A phenylalanine at the very end of the target chain lies against both the first and second helices of the starting design, a 66-residue minibinder. The target is an RNA polymerase sigma-70 factor from Chitinophagaceae, or possibly one domain of it.

Target sequence: MNAYLSLSDNELVDLLKRDDKVAFTEIYNRYSEKMVTIAYVKLQSGNDAKEVVQELFIDIWNRRRNLNIRHSFYTYINGALKYKIYTFLGQQRKEQTRIQHLSTDKVSHNTEEWLSYETLRNDLEKAILELPEKCRLVFRLSREKGLSHHEIAQHLHISKKTVENHITKALNHLHGALKTIFFLLF

Starting binder: MSEEEKREKLKGELIPLFVEMLIRGVGTKDMDKVIRAIYELAKKARKANAEELEEIVDELEEELKQ

Predicted starting complex, target first:
């Protein structure tokens, strides 16, 4: 077993600052999948999410001796990921504007403008669109049309238990997506 | 516990409360109103001290009881 598995994040960071590649690998193993999941929620592209997270860890290694960890490493890495995602989105918008010549765009000059009513609403709509088609239909019948689970079951010719399973799946997905969105904003 | 540690813990308590508030509104006619209310509270929470964060937590918990 890798003895590094028992070390705290703080201990791993101290080792990382001393060029310990095994400590870096352990940090990567602890965080990489979660960071990709968080990035995917915002970027809606697995390849872009992986690219951003890869750049994040390259930066952590390159800057390891100068890491300014004021709180937990968990707080640090999530802030760093937020910055990378924001920078990636800004570069993507600039390339689209340059390619498309002139367009009306909403250029953000700071992080607080990125957190807007419109961005939060769009993120919620994207989360709904990520639901499997049947789950999304059941969810919309419940919320937009106000149908009871029994009424939805009759309407779609499926069991009430199946309706409840679709609702549970939809709510679990929305909980996860919303938790990630707010985690990125704090 | 330091002020900063206290603030971070309270922000962690806010996340599930914001999520539950939004879940109540998602897909309904009130969705936009709920999104705007949560957006304003999130902006306030990012700049809030620990006492102000406790007030926001208390406000959200009371609202969720209704």
């Amino acid at each position: 077993m890798n003895a590094y598995l028992s070390l705290s994040d703080n201990e791993l960071v101290d080792l990382l600052k001393r060029d310990d590649k095994v400590a870096f690998t352990e940090i990567y193993n602890r965080y990489s999948e979660k960071m990709v999941t968080i990035a995917y929620v915002k970027l809606q592209s697995g390849n872009d999410a992986k690219e951003v997270v890869q750049e994040l860890f390259i930066d952590i290694w390159n800057r390891r001796r100068n890491l300014n960890i004021r709180h937990s490493f968990y707080t640090y890495i999530n802030g760093a990921l937020k910055y990378k995602i924001y920078t990636f989105l800004g570069q993507q918008r600039k390339e689209q504007t340059r390619i498309q010549h002139l367009s009306t765009d909403k250029v953000s000059h700071n992080t607080e403008e990125w957190l807007s009513y419109e961005t939060l609403r769009n993120d919620l709509e994207k989360a709904i669109l990520e639901l499997p088609e049947k789950c999304r239909l059941v969810f919309r019948l419940s919320r937009e049309k106000g149908l009871s689970h029994h009424e939805i079951a009759q309407h779609l010719h499926i069991s009430k238990k199946t309706v409840e399973n679709h609702i549970t799946k939809a709510l679990n997905h929305l909980h996860g997506a919303l938790k990630t969105i707010f985690f990125l904003l704090f | 516990m330091s002020e900063e540690e206290k603030r971070e813990k309270l922000k962690g308590e806010l996340i599930p409360l914001f999520v539950e508030m939004l879940i109540r509104g998602v897909g309904t006619k009130d969705m936009d109103k709920v999104i705007r209310a949560i957006y304003e509270l999130a902006k306030k929470a990012r700049k809030a001290n620990a006492e102000e964060l406790e007030e926001i937590v208390d406000e959200l918990e009371e609202e969720l009881k209704q």

All structures and binding effects here are computed, and none is measured in a laboratory. Each variant is built on the reference, the best design so far, and compared with it. Below, residues numbered up to 66 are the binder's, and higher numbers are the target's.

## Variant 1: E4G and V19R

In helix 1, Glu4 hydrogen-bonds to target His71, while Val19 rests against His175, Leu178 and Lys179. What do glycine and arginine do here?

Result: The pair is predicted to be severely damaging, so the starting design stays the reference. Gly4 makes no lasting contact, Arg19 hydrogen-bonds to Asn172, and the binder shifts, parting Phe18 from Phe182. Arginine may be too long for this spot, and glycine may loosen the helix.

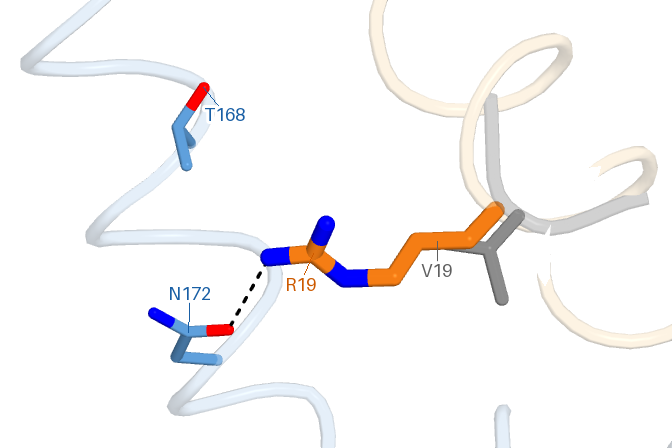
V19R near target Thr168 and Asn172, with the old side chain in gray (overlaid on the new pose), the new one in orange and target residues in blue. Each close-up shows one of several predicted models, with close polar atoms joined by dashes; the text follows the consensus of the predictions, so the two can differ.

## Variant 2: V19A and I23V

One turn beyond Val19, Ile23 touches Leu174, His175 and Leu178, and its backbone hydrogen-bonds to Arg143. What if both side chains shrink?

Result: The change is predicted to be advantageous and becomes the reference. Ala19 gives up His175 and Val23 gives up Leu178, but the backbone bond survives. Smaller groups may fit more comfortably against this target helix.

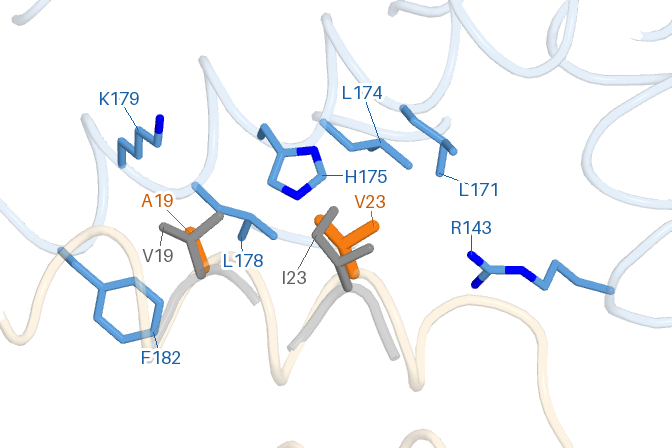
V19A and I23V with target Arg143, Leu174, His175, Leu178 and Lys179.

## Variant 3: A19I and I35R

Ala19 touches Leu178 and Lys179. In helix 2, Ile35 nestles among Tyr117, Leu120, Arg121 and Leu124. How do isoleucine and arginine compare?

Result: They are predicted to be highly damaging and are discarded. No reliable binding arrangement emerges, so the new contacts are unknown. A charge among the leucines around position 35 is a plausible cause.

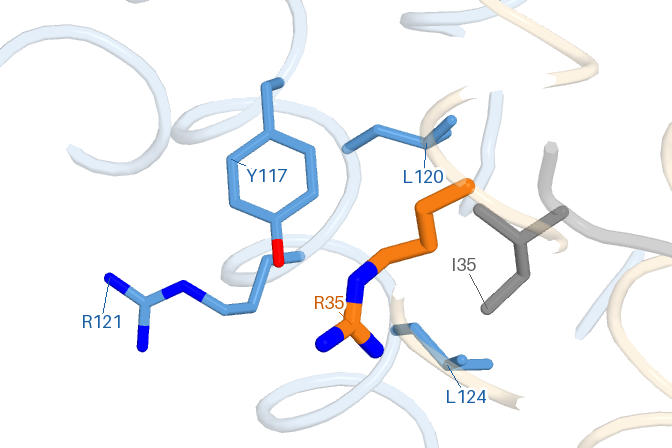
I35R with target Tyr117, Leu120, Arg121 and Leu124.

## Variant 4: K9E

Lys9, in helix 1, has no stable partner on the target. Does reversing its charge matter?

Result: K9E is predicted to be advantageous and is carried forward. Glu9 lies against Gly79 and Tyr83, Met1 and Glu5 also reach Tyr83, and Glu5 meets Tyr86. Glu9 forms no salt bridge, so the benefit may come from seating the start of helix 1 on these tyrosines.

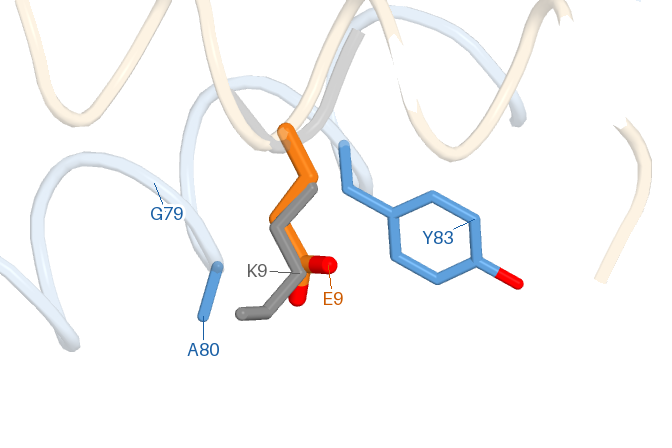
K9E with target Gly79, Ala80 and Tyr83, the old binder overlaid on the new pose.

## Variant 5: I38V and A42I

Along helix 2, Ile38 contacts Phe182 and Ala42 contacts Trp114. What follows from moving bulk one turn along?

Result: This exchange is predicted to be advantageous, and both mutations join the reference. Val38 meets Leu120, while Ile42 reaches Leu115, Phe182 and Phe186. Together they probably fill this hydrophobic surface better, though their contributions cannot be separated.

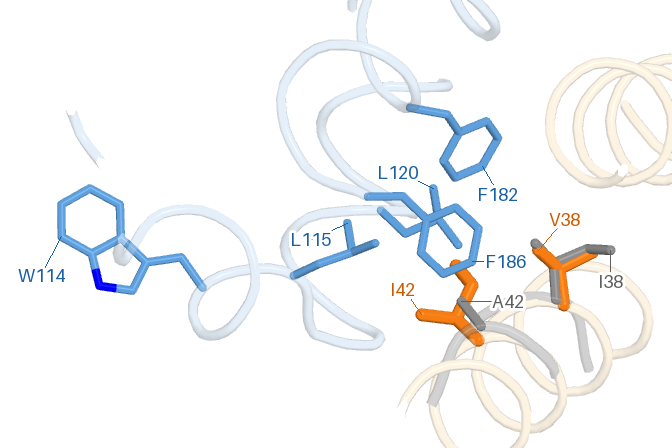
I38V and A42I with target Trp114, Leu115, Leu120, Phe182 and Phe186.

## Variant 6: P16S and G27F

Pro16 in helix 1 sits against Tyr74 and Asn78, and Gly27 in the following loop grazes Arg143 and Glu144. How do serine and phenylalanine fare?

Result: Predicted to be strongly damaging, they are dropped. Phe27 spreads across Ile128, Phe139 and their neighbors, but Ser16 only brushes Lys179, and the binder's N-terminal end loses tyrosine contacts. The loop may need glycine's flexibility, or proline may help position helix 1.

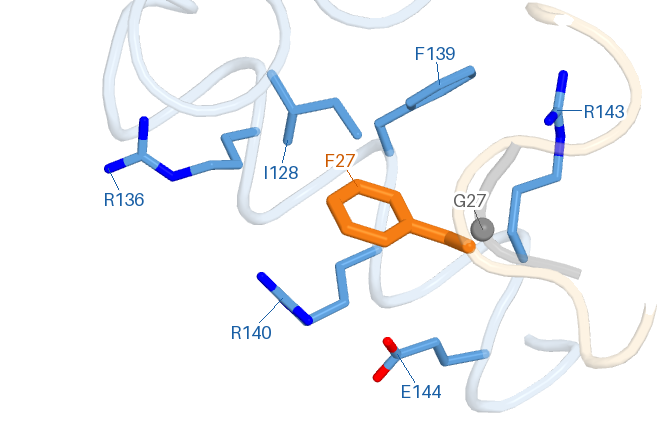
G27F with target Ile128, Arg136, Phe139, Arg140 and Glu144.

## Variant 7: E8A and L10G

Glu8 forms a salt bridge with Lys82 and leans on Tyr86, while Leu10 hardly reaches Arg70. What does trimming both do?

Result: The trimming is predicted to be damaging, and the reference stands. Ala8 keeps Tyr86 but cannot pair with Lys82, and Gly10 has no steady partner. The missing salt bridge or a floppier helix could be responsible.

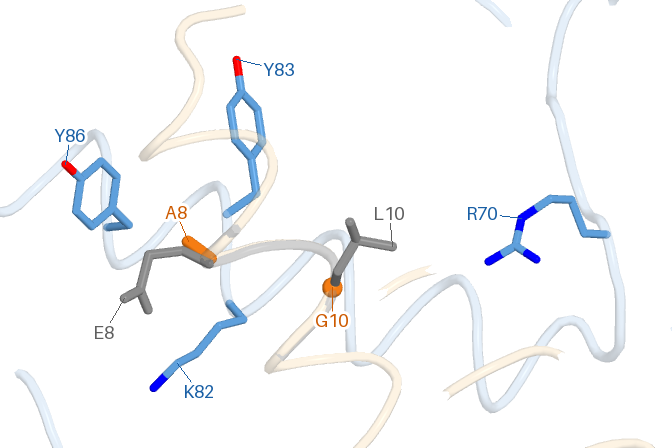
E8A and L10G with target Arg70, Lys82, Tyr83 and Tyr86.

## Variant 8: L14F

Leu14, in helix 1, touches the terminal Phe186. What happens with an aromatic ring in its place?

Result: L14F alone is predicted to be severely damaging and is rejected. Phe14 still touches Phe186, but Met1, Glu4 and Glu5 lose tyrosine contacts. The ring may nudge helix 1, though the local contacts do not explain so large an effect.

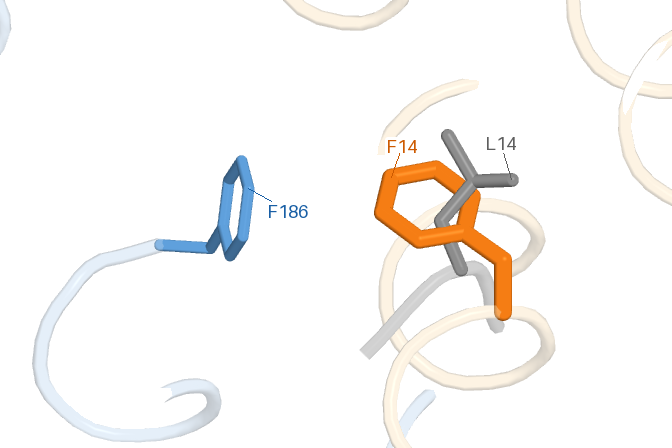
L14F beside target Phe186.

## Variant 9: E20H and E54Q

Glu20 in helix 1 hydrogen-bonds to His175, and Glu54 in helix 3 forms a salt bridge with Arg70. What comes of replacing both acids?

Result: The replacement is predicted to be very damaging and is not kept. His20 touches His175 without the hydrogen bond, and Gln54 lets go of Arg70. Either lost polar link could matter.

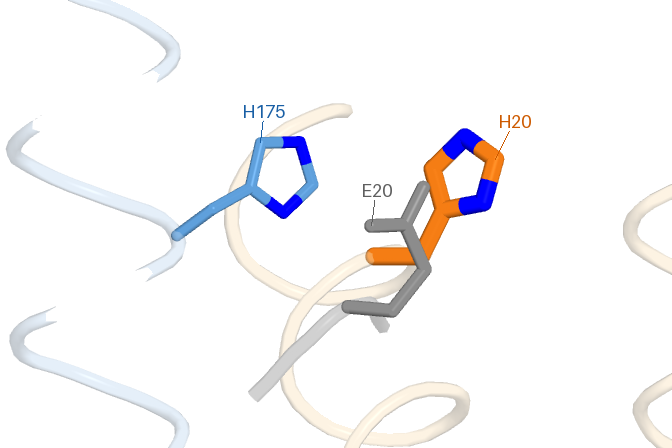
E20H beside target His175.

## Variant 10: E8F and I15Y

Glu8 pairs with Lys82, and Ile15 lies amid Lys82, Lys179, Phe182, Phe183 and Phe186. How does helix 1 respond to aromatics here?

Result: The rings are predicted to be highly damaging, leaving the reference unchanged. Phe8 gains Tyr83 and Phe186 but forfeits the salt bridge. Tyr15 picks up Ile181 and loses Lys179, Phe183 and Phe186, which suggests that it fits isoleucine's niche poorly.

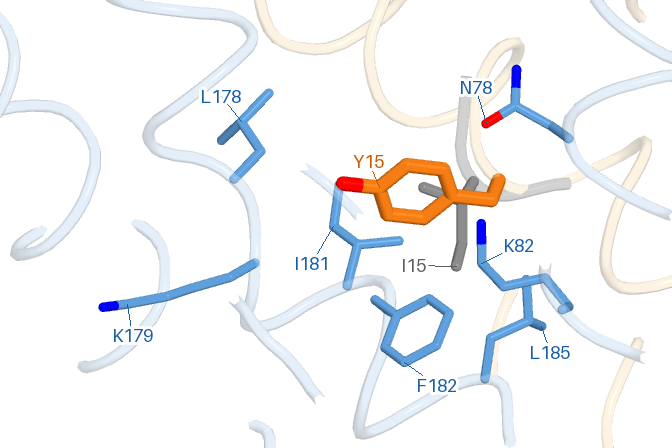
I15Y with target Lys82, Lys179, Ile181 and Phe182.

## Variant 11: L17P and D58E

Leu17 skims Thr75. In helix 3, Asp58 forms a salt bridge with Arg70 and a hydrogen bond with His71. What do a proline and a longer acid change?

Result: This variant is predicted to be strongly damaging and is set aside. Pro17 still skims Thr75, while Glu58 touches His71 but makes neither bond. A second consecutive proline may distort helix 1, and glutamate may overreach its partners.

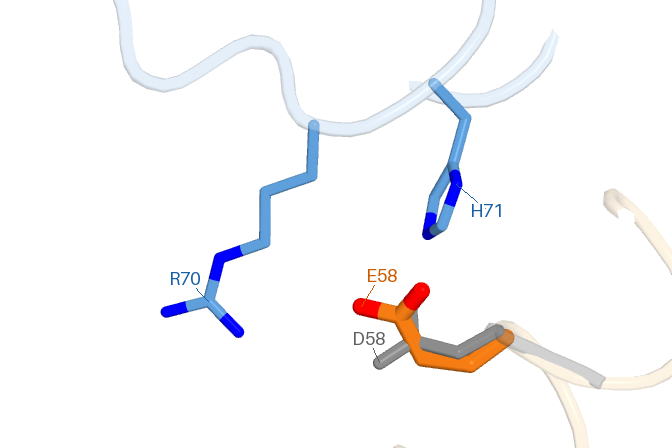
D58E with target Arg70 and His71.

## Variant 12: F18M and D32E

Phe18 in helix 1 presses against Phe182 and Phe186. Asp32 in helix 2 hydrogen-bonds to Tyr117 and forms a salt bridge with Arg121. How do chemically similar residues behave?

Result: Together they are predicted to be very damaging, so the reference holds. Met18 and Glu32 keep the same partners, offering no local explanation, although N-terminal contacts with Tyr83 and Tyr86 are lost.

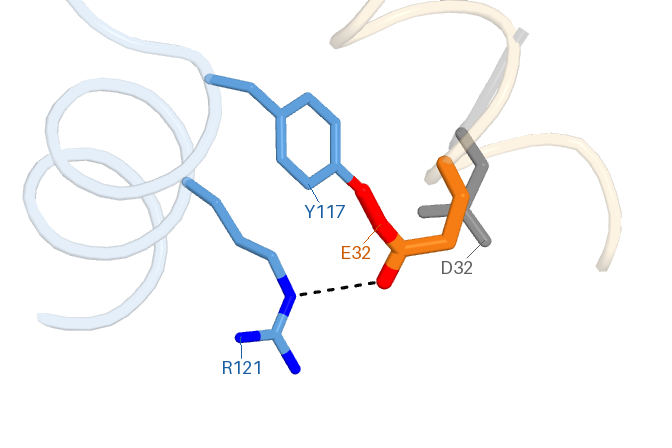
D32E with target Tyr117 and Arg121.

## Variant 13: G27Y and D32W

Gly27 lies at the edge of Arg143 and Glu144, and Asp32 bonds to Tyr117 and Arg121. What if both become large aromatics?

Result: The combination is predicted to be severely damaging and goes no further. The binder moves, with Tyr27 on Leu171 and Trp32 against Arg121, Leu124, Glu125 and Ile128. This packing apparently cannot offset the displacement and the loss of aspartate's bonds.

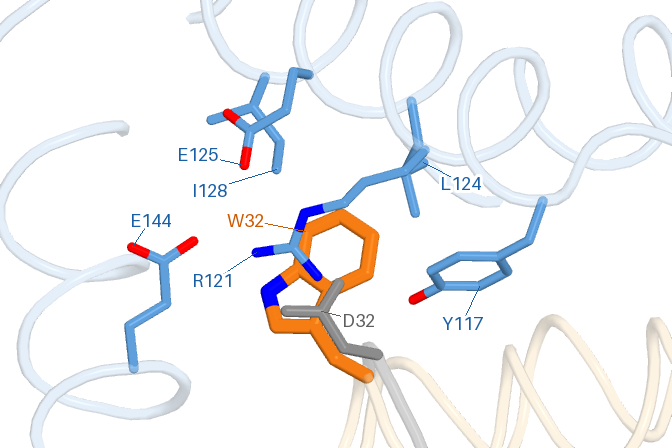
D32W with target Tyr117, Arg121, Leu124, Glu125 and Ile128, the old binder overlaid on the new pose.

## Variant 14: I35D and E54R

Ile35 occupies the patch around Leu120 and Leu124, and Glu54 pairs with Arg70. What is the effect of adding one charge and reversing another?

Result: These mutations are predicted to be highly damaging, and neither is retained. Asp35 gains a salt bridge to Arg121 but abandons the leucines, and Arg54 disengages, perhaps repelled by Arg70. As in variant 3, charge seems ill suited to position 35, though neither variant isolates it.

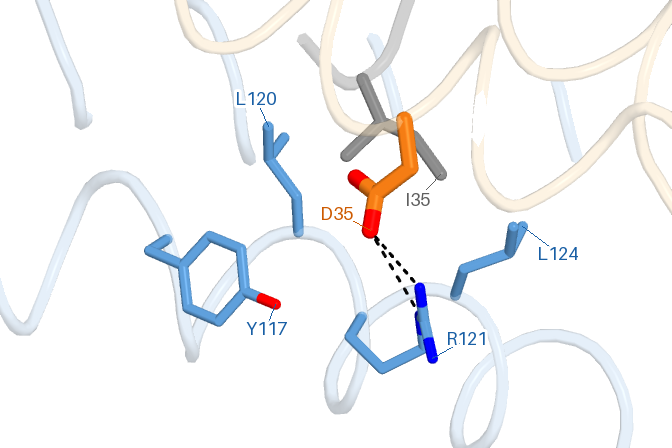
I35D with target Tyr117, Leu120, Arg121 and Leu124.

## Variant 15: R36Q

Arg36, in helix 2, lies along Tyr117. Does a neutral glutamine make a difference?

Result: R36Q is predicted to be tolerated, with essentially no change, and the reference keeps arginine. Gln36 also rests on Tyr117, so this contact probably needs no charge.

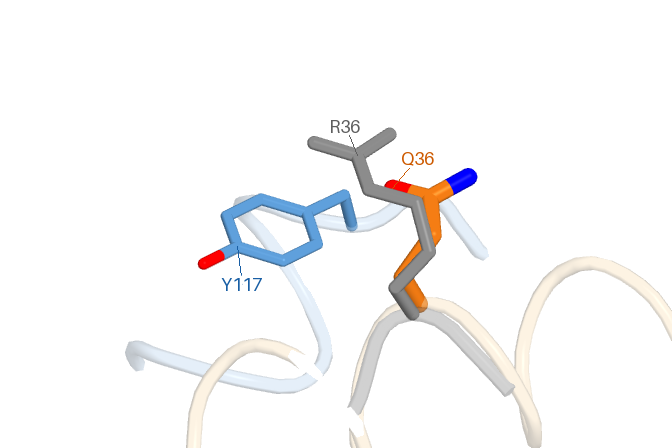
R36Q beside target Tyr117.

## What the target wants

The best design carries K9E, V19A, I23V, I38V and A42I. It is predicted to bind far better than the start, with a confidently modelled interface.

Final binder: MSEEEKREELKGELIPLFAEMLVRGVGTKDMDKVIRAVYELIKKARKANAEELEEIVDELEEELKQ

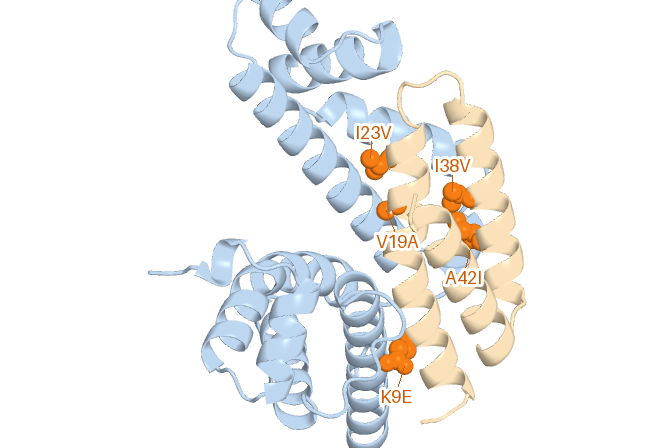
The final complex, with the target in pale blue, the binder in pale orange and side chains that differ from the start as orange spheres.

The predictions favor a closely fitted hydrophobic center: Leu14, Ile15, Phe18 and Ile42 around the target's terminal phenylalanines, Ile35 on Leu120 and Leu124, and compact side chains at positions 19, 23 and 38. Around it they favor acids, with Glu8 at Lys82, Glu9 at Tyr83, Glu20 at His175, Asp32 at Tyr117 and Arg121, and Glu54 and Asp58 at Arg70. Position 36 accepts arginine or glutamine.

They disfavor phenylalanine at position 14. Less certainly, because these mutations come in pairs, they also disfavor charge at 19 or 35, aromatics at 8, 15, 27 or 32, replacing Pro16, and adding glycine or proline to helix 1.